Q: The target is an IrrE N-terminal-like domain-containing protein.

Target sequence: MKINVCGVNYEVLQLDEVDNDPSCLGLCVYEKSLIQIKKGISIERKKQTLIHELLHAMLYEAGYYEHDENQVDNLSVVLNQVISQNDIKATLKEIE

Starting minibinder: NEPPQFSEDGEDVGLSPEEIRALVEFLFDFIKEYFPEFVEKYSEEDIRRILRLAIIVILRIDN

The two are predicted to dock like this:
Amino acid sequence: MKINVCGVNYEVLQLDEVDNDPSCLGLCVYEKSLIQIKKGISIERKKQTLIHELLHAMLYEAGYYEHDENQVDNLSVVLNQVISQNDIKATLKEIE
Amino acid sequence: NEPPQFSEDGEDVGLSPEEIRALVEFLFDFIKEYFPEFVEKYSEEDIRRILRLAIIVILRIDN
């Protein structure tokens, strides 16, 4: 899976172990344009981790090199919840 | 080239460009209310680009 982030193609890889650390669920490697996700976790955890690392990638490629982990984590959780709701099309019709 | 590539285009997520834009503005207003420090730290244009790509990625994973 590849994601174009501000013209940079990030590759998303699923690995048995990330950063040689069994407790690490995800890593964004800017210099290699890689997002790494631990393979053996639940699908919901993979999705949440991907959104978290993608936020880091998007901020980095926009020219912001220092990121508050709590802010990134909080926003990634909210984005996942709001966007993944089944009624998003109904909500969009009301806003339009 | 690669069919499994995600981008800001939004073609494969079941929303029109206008629907994606409306969702971006909805989420941007949400960020201004609940995450005001993001609007202070990051430009509004960059926030909107971030939201657009996040929408595309999340909806593709859900499908």
């Amino acid at each position: 899976m590849k994601i174009n982030v501000c013209g940079v193609n990030y590759e998303v890889l699923q690995l048995d172990e990330v950063d040689n650390d069994p407790s690490c669920l995800g890593l964004c490697v800017y210099e290699k344009s890689l997002i790494q996700i631990k393979k053996g976790i639940s699908i919901e955890r993979k999705k949440q981790t991907l959104i978290h690392e993608l936020l880091h990638a998007m901020l980095y490629e926009a020219g912001y090199y220092e990121h508050d982990e709590n802010q990134v984590d909080n926003l990634s959780v909210v984005l996942n919840q709001v966007i993944s709701q089944n009624d998003i099309k109904a909500t969009l019709k009301e806003i339009e | 080239n690669e069919p499994p590539q995600f981008s800001e285009d939004g073609e494969d997520v079941g929303l029109s460009p206008e629907e994606i834009r409306a969702l971006v503005e909805f989420l941007f207003d949400f960020i201004k209310e609940y995450f005001p420090e993001f609007v202070e730290k990051y430009s509004e244009e960059d926030i909107r680009r971030i939201l657009r790509l996040a929408i595309i990625v999340i909806l593709r994973i859900d499908n």

A: All structures and binding outcomes here are predictions from modelled complexes, not measurements.

Q: Is the effect of R49F on affinity positive, negative, or null?

A: Negative, by prediction, so the parent sequence stays. Arg49, in the binder's third helix, only grazes the target's Cys6. Phenylalanine settles against that cysteine, but binder Phe6 loses contact with target Met1, which may outweigh the gain.

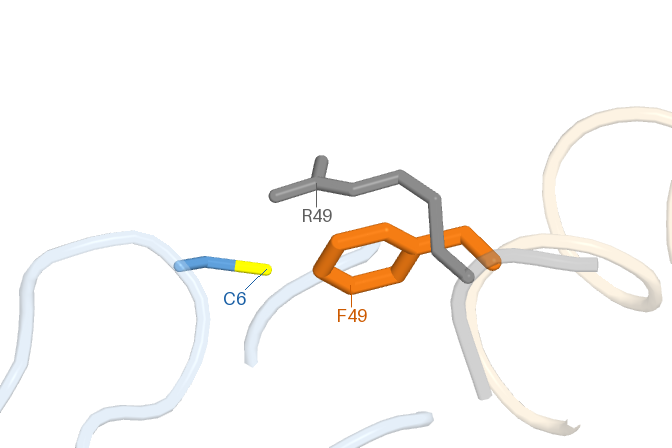
R49F beside target Cys6, with the old side chain gray, the new one orange and the target's residues blue. The close-ups each come from a single predicted structure, whose polar contacts are dashed; a bond that most other predictions lack is treated as absent in the text.

Q: Would Q5D with F6I help or hurt the interaction?

A: Help, the models say, and this design becomes the parent sequence. In the binder's N-terminal loop, Gln5 only brushes the target, whereas Asp5 lies against target Met1 and hydrogen-bonds to the backbone of Lys2. Ile6 keeps phenylalanine's contacts with target Met1 and Ile3 and its backbone bonds to Lys2 and Asn4. Better pairing with this target strand may explain the gain, though neither mutation can be credited alone.

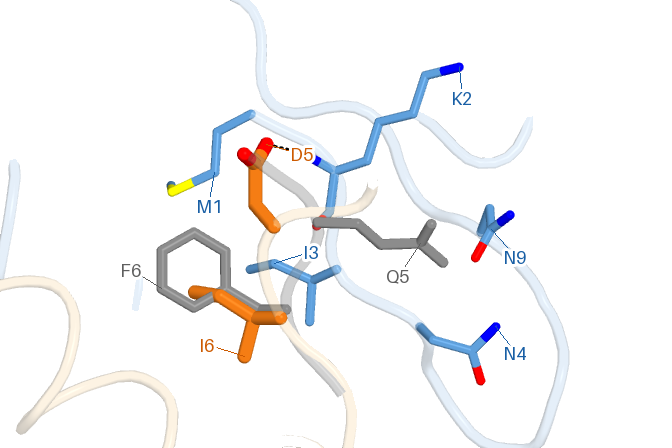
Q5D and F6I with target Met1, Lys2, Ile3, Asn4 and Asn9.

Q: Would the L27F variant be a stronger or a weaker candidate for binding?

A: Neither; it is predicted to be equivalent and is not kept. Leu27, in the binder's first helix, meets target Leu79, Val82 and Ile83. Phenylalanine also reaches Val78, so this hydrophobic patch seems to accept extra bulk without rewarding it.

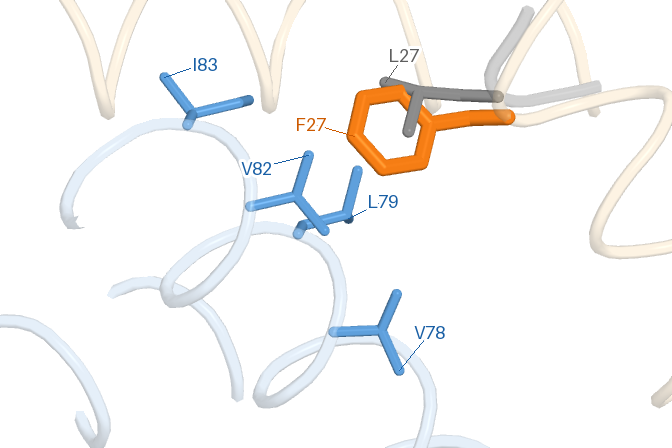
L27F with target Val78, Leu79, Val82 and Ile83.

Q: Suppose D5V and I61L are introduced. What happens to binding?

A: Little change is expected, and the parent sequence stands. Val5 gives up aspartate's hydrogen bonds to target Lys2 and its contact with Met1, lying along Lys2, Ile3 and Asn4 instead. In the binder's third helix, Leu61 keeps isoleucine's contacts with target Lys47 and Leu50 and adds Met1. Gains and losses may cancel.

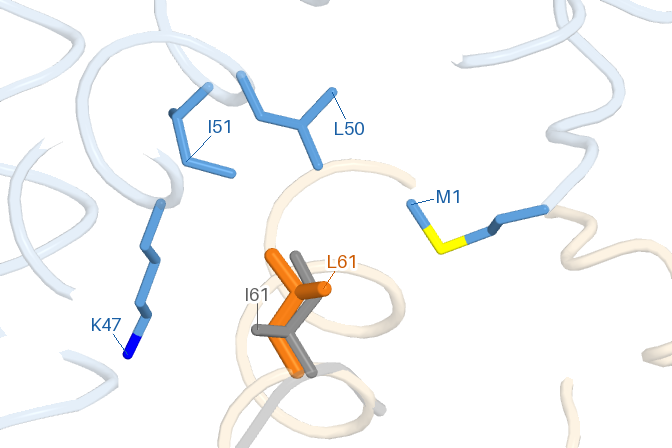
I61L with target Met1, Lys47, Leu50 and Ile51.

Q: Is the effect of F35M positive, negative, or null?

A: Positive in the predictions, so it joins the parent sequence. In the loop after the binder's first helix, methionine touches target Asn74, Leu75 and Val78, just as phenylalanine does. Nearby, binder Glu37 trades its hydrogen bond to target Gln71 for packing, and binder Phe38 also reaches that glutamine. A flexible side chain may fit more easily, but the contacts do not clearly explain the gain.

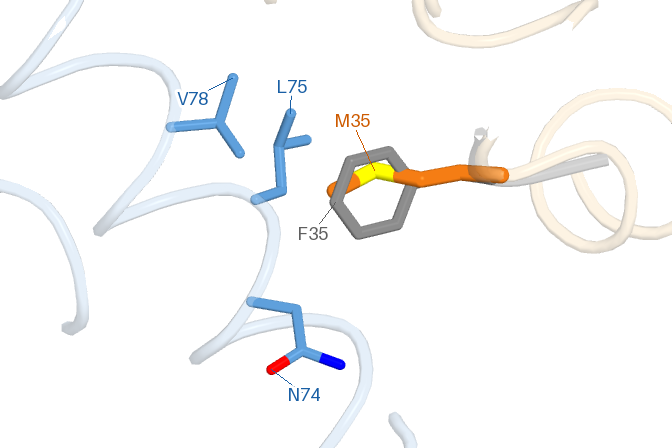
F35M with target Asn74, Leu75 and Val78.

Q: Would I6V help or hurt?

A: Neither, really, as modelled, and Ile6 stays. The shorter valine loses contact with target Met1 and Ile3 but keeps the backbone hydrogen bonds to Lys2 and Asn4. Backbone pairing may matter more here than side-chain reach.

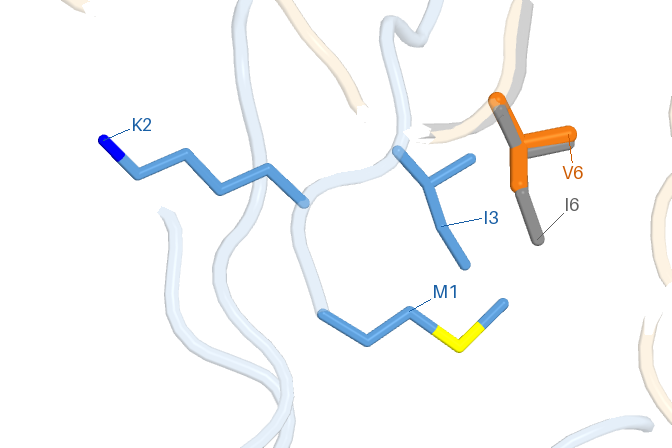
I6V with target Met1, Lys2 and Ile3.

Q: Does L53D make a stronger or a weaker candidate?

A: Weaker, the models suggest, so it is dropped. Leu53, in the binder's third helix, spans target Ile3, Val5 and Met58, while aspartate retains only Met58. Binder Asp5 also loses its backbone pairing with target Lys2. A charge is probably costly on this nonpolar surface, where it would shed water without gaining a partner.

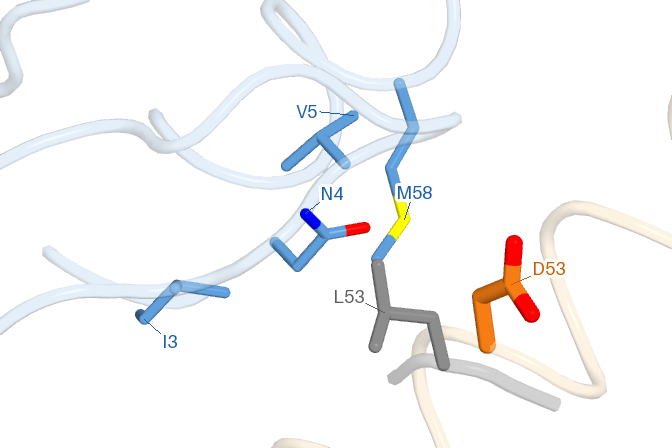
L53D with target Ile3, Asn4, Val5 and Met58.

Q: Suppose the binder carries L27D and D62Y. What happens?

A: Binding is predicted to weaken, and neither is kept. Asp27 largely withdraws from leucine's patch of target Leu79, Val82 and Ile83. At the end of the binder's third helix, Asp62 has a salt bridge to target Lys47 and a hydrogen bond to Ser84. Tyrosine merely rests against both and bonds to target Asn80 instead. Either mutation could be responsible.

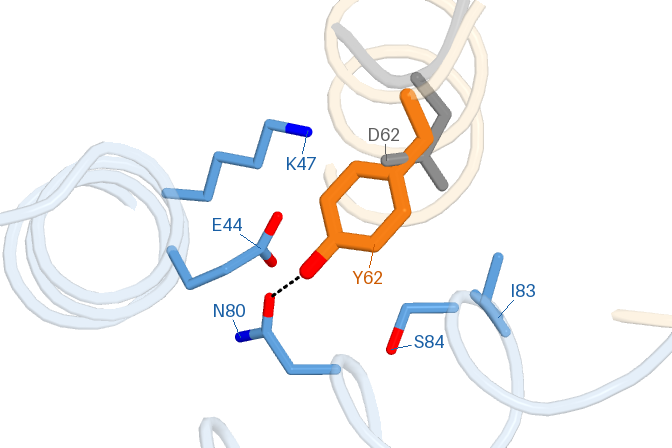
D62Y with target Glu44, Lys47, Asn80, Ile83 and Ser84.

Q: Is F38A positive, negative, or null for affinity?

A: Negative, as computed, so Phe38 stays. From the binder's second helix, its ring covers target Gln71 and Leu75. Alanine hardly reaches Gln71 and leaves Leu75, and binder Glu37 loses its contact with target Gln71 too. The lost hydrophobic cover is a likely cause.

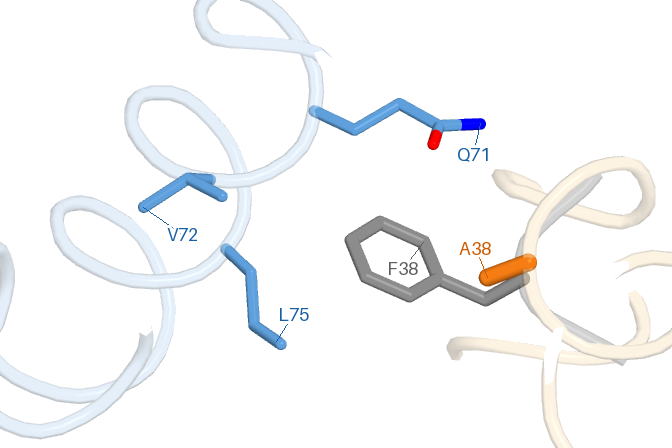
F38A with target Gln71, Val72 and Leu75.

Q: Would V57A together with D62N help or hurt?

A: Hurt, by prediction, and the parent sequence is unchanged. Val57, in the binder's third helix, nestles against target Ile3 and Leu54, whereas alanine only skims the surface. Asn62 replaces the salt bridge to target Lys47 with a hydrogen bond and still bonds to Ser84. The binder's N-terminal loop also loses some strand contacts. This design alone cannot separate the two mutations.

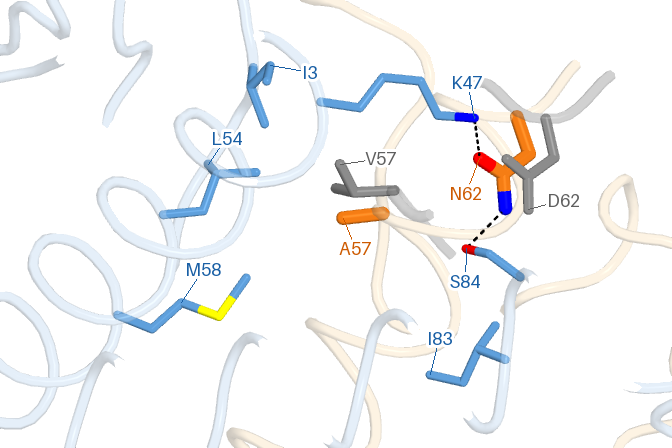
V57A and D62N with target Ile3, Lys47, Leu54, Met58, Ile83 and Ser84.

Q: Would the R49A variant be stronger or weaker?

A: Neither; it looks equivalent in the models, and Arg49 remains. Alanine gives up the contact with target Cys6 and finds no lasting replacement, and binder Asp5 loses its backbone pairing with target Lys2. The arginine seems dispensable, so phenylalanine's earlier setback may come from its ring rather than the lost charge.

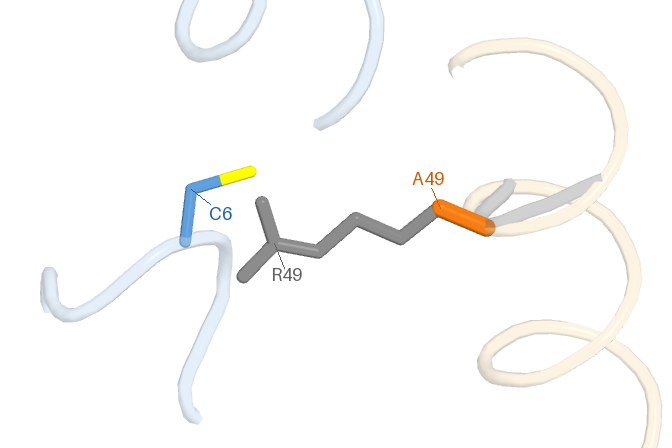
R49A with target Cys6.

Q: Suppose I31W is introduced. How does binding respond?

A: It is expected to weaken, so Ile31 stays. From the binder's first helix, isoleucine contacts target Leu75, and tryptophan spreads onto Asn74 and Val78 as well. However, binder Met35 loses target Leu75, and binder Glu37 loses target Gln71. The large ring may crowd its neighbours.

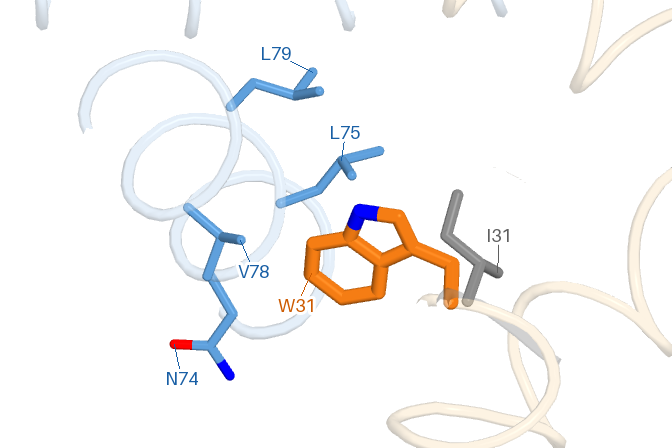
I31W with target Asn74, Leu75, Val78 and Leu79.

Q: Is the effect of P4L positive, negative, or null?

A: Null, by prediction, and it is not carried forward. Binder Pro4 leans on target Asn4. Leucine instead touches target Met1 and pairs its backbone with Lys2, while binder Asp5 loses those same interactions. The loop seems simply to exchange which residue holds the strand.

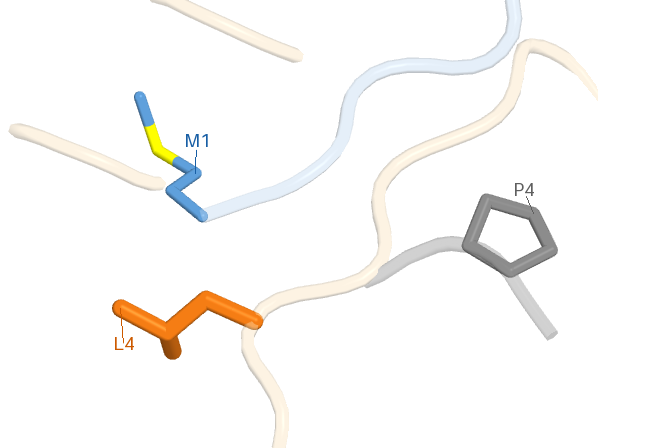
P4L with target Met1, the old binder laid onto the new pose.

Q: Would F38I help or hurt the interaction?

A: Neither, according to the models, so the parent sequence keeps Phe38. Isoleucine loses target Gln71 but holds Leu75. Set beside the alanine result, this suggests that reaching Leu75 is what counts, and that an aromatic ring is optional.

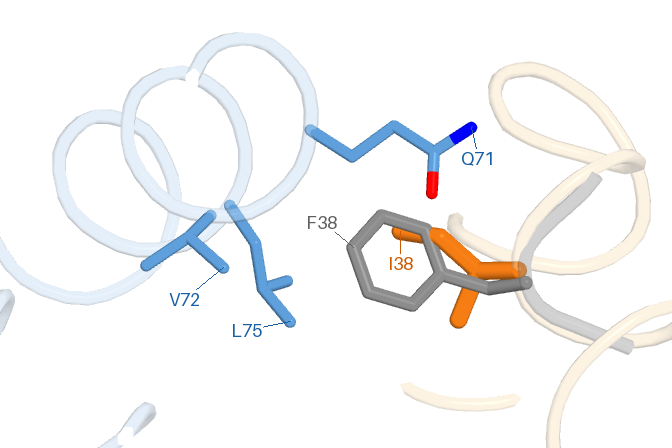
F38I with target Gln71, Val72 and Leu75.

Q: Is a design with D5N and L53S a stronger or a weaker candidate?

A: Weaker, as predicted, and both are dropped. Asn5 loses aspartate's hold on target Met1 and Lys2, and binder Ile6 lets go of them too. Ser53 keeps target Met58 but loses Ile3 and Val5. That echoes L53D and fits a need for a hydrophobic side chain there, although D5N may contribute.

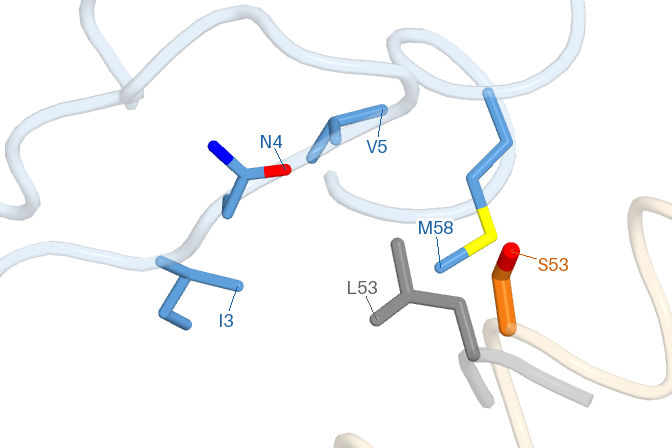
L53S with target Ile3, Asn4, Val5 and Met58.

Q: Suppose D62N is introduced alone. What happens to binding?

A: It is predicted to improve, and the mutation enters the parent sequence. Aspartate's salt bridge to target Lys47 gives way to a hydrogen bond, and the bond to Ser84 persists. A neutral amide may be cheaper to remove from water, though the contacts alone do not explain the gain. This also points to V57A as the liability in the earlier pair.

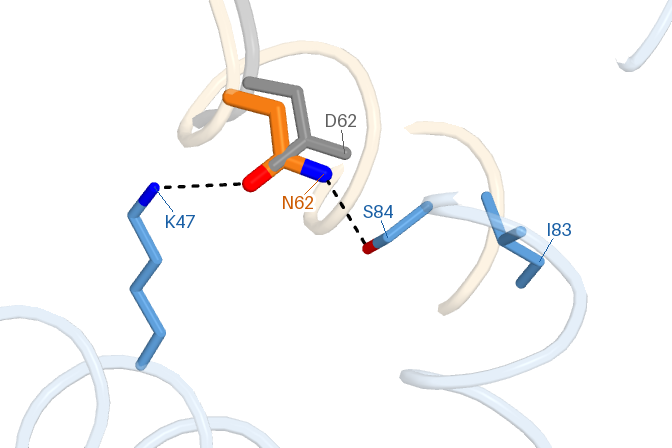
D62N with target Lys47, Ile83 and Ser84.

Q: Is the effect of P4K with V57A positive, negative, or null?

A: Strongly negative in the predictions, so neither is kept. Lys4 loses proline's contacts with target Asn4 and Asn9 and finds no stable partner. Ala57 scarcely reaches target Ile3 and Leu54, which valine covers, and binder Asp5 detaches from target Met1 and Lys2. Both V57A designs lose loop contacts, suggesting that valine helps support the strand pairing, but P4K may add to this large loss.

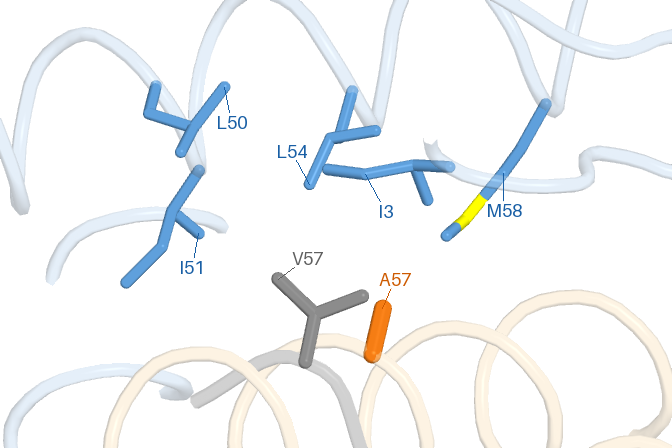
V57A with target Ile3, Leu50, Ile51, Leu54 and Met58.

Q: Would E37K with K41Q help or hurt?

A: Neither, really, as computed, and the parent sequence stands. In the binder's second helix, Lys37 mostly loses glutamate's contact with target Gln71. Gln41 hydrogen-bonds to that glutamine, replacing lysine's bond to the backbone of target Glu66, which binder Tyr42 takes over. Binder Met35 shifts from target Asn74 and Val78 toward Gln71. These contacts seem able to rearrange at little cost.

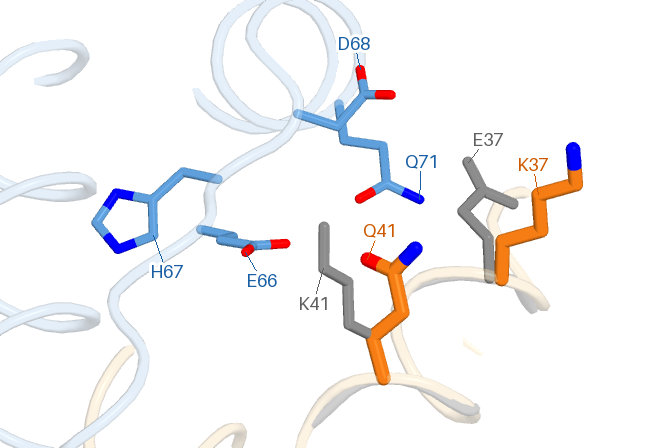
E37K and K41Q with target Glu66, His67, Asp68 and Gln71.

Q: Which design is best overall?

A: The one carrying Q5D, F6I, F35M and D62N. It is predicted to bind far better than the starting design, with a confidently modelled interface.

Final sequence: NEPPDISEDGEDVGLSPEEIRALVEFLFDFIKEYMPEFVEKYSEEDIRRILRLAIIVILRINN

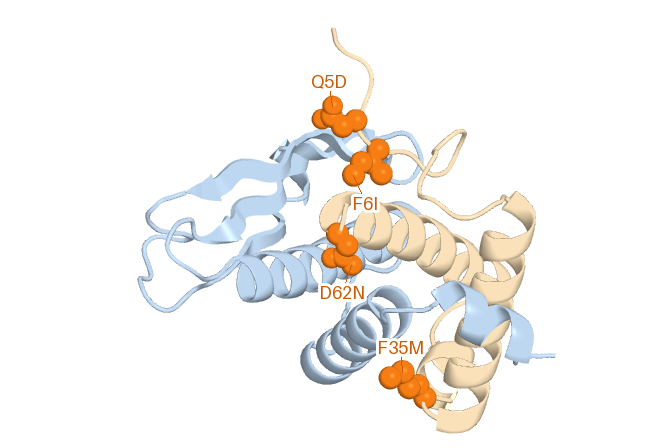
The whole final complex, with the target pale blue, the binder pale orange and side chains that differ from the start as orange spheres.

Q: What does this target want from a binder?

A: The predictions favor a hydrophobic core with hydrogen bonds at its edges. Binder Leu53 and Val57 cover target Ile3, Val5, Leu54 and Met58. Along the target helix bearing Leu75, Val78 and Ile83, the models favor leucine or phenylalanine at binder position 27, isoleucine over tryptophan at 31, methionine over phenylalanine at 35, and phenylalanine or isoleucine at 38.

At the edges, they favor a loop that pairs its backbone with target Lys2 and Asn4, as binder Asp5 and Ile6 do, and a neutral Asn62 that bonds to target Lys47 and Ser84. Binder positions 37 and 41 appear more forgiving.

They argue against polar residues at binder position 53, alanine at 38 or 57, and large rings at 31 or 49. Asp27, Tyr62, Asn5 and Lys4 in the binder are also suspect, though each appears only alongside another mutation.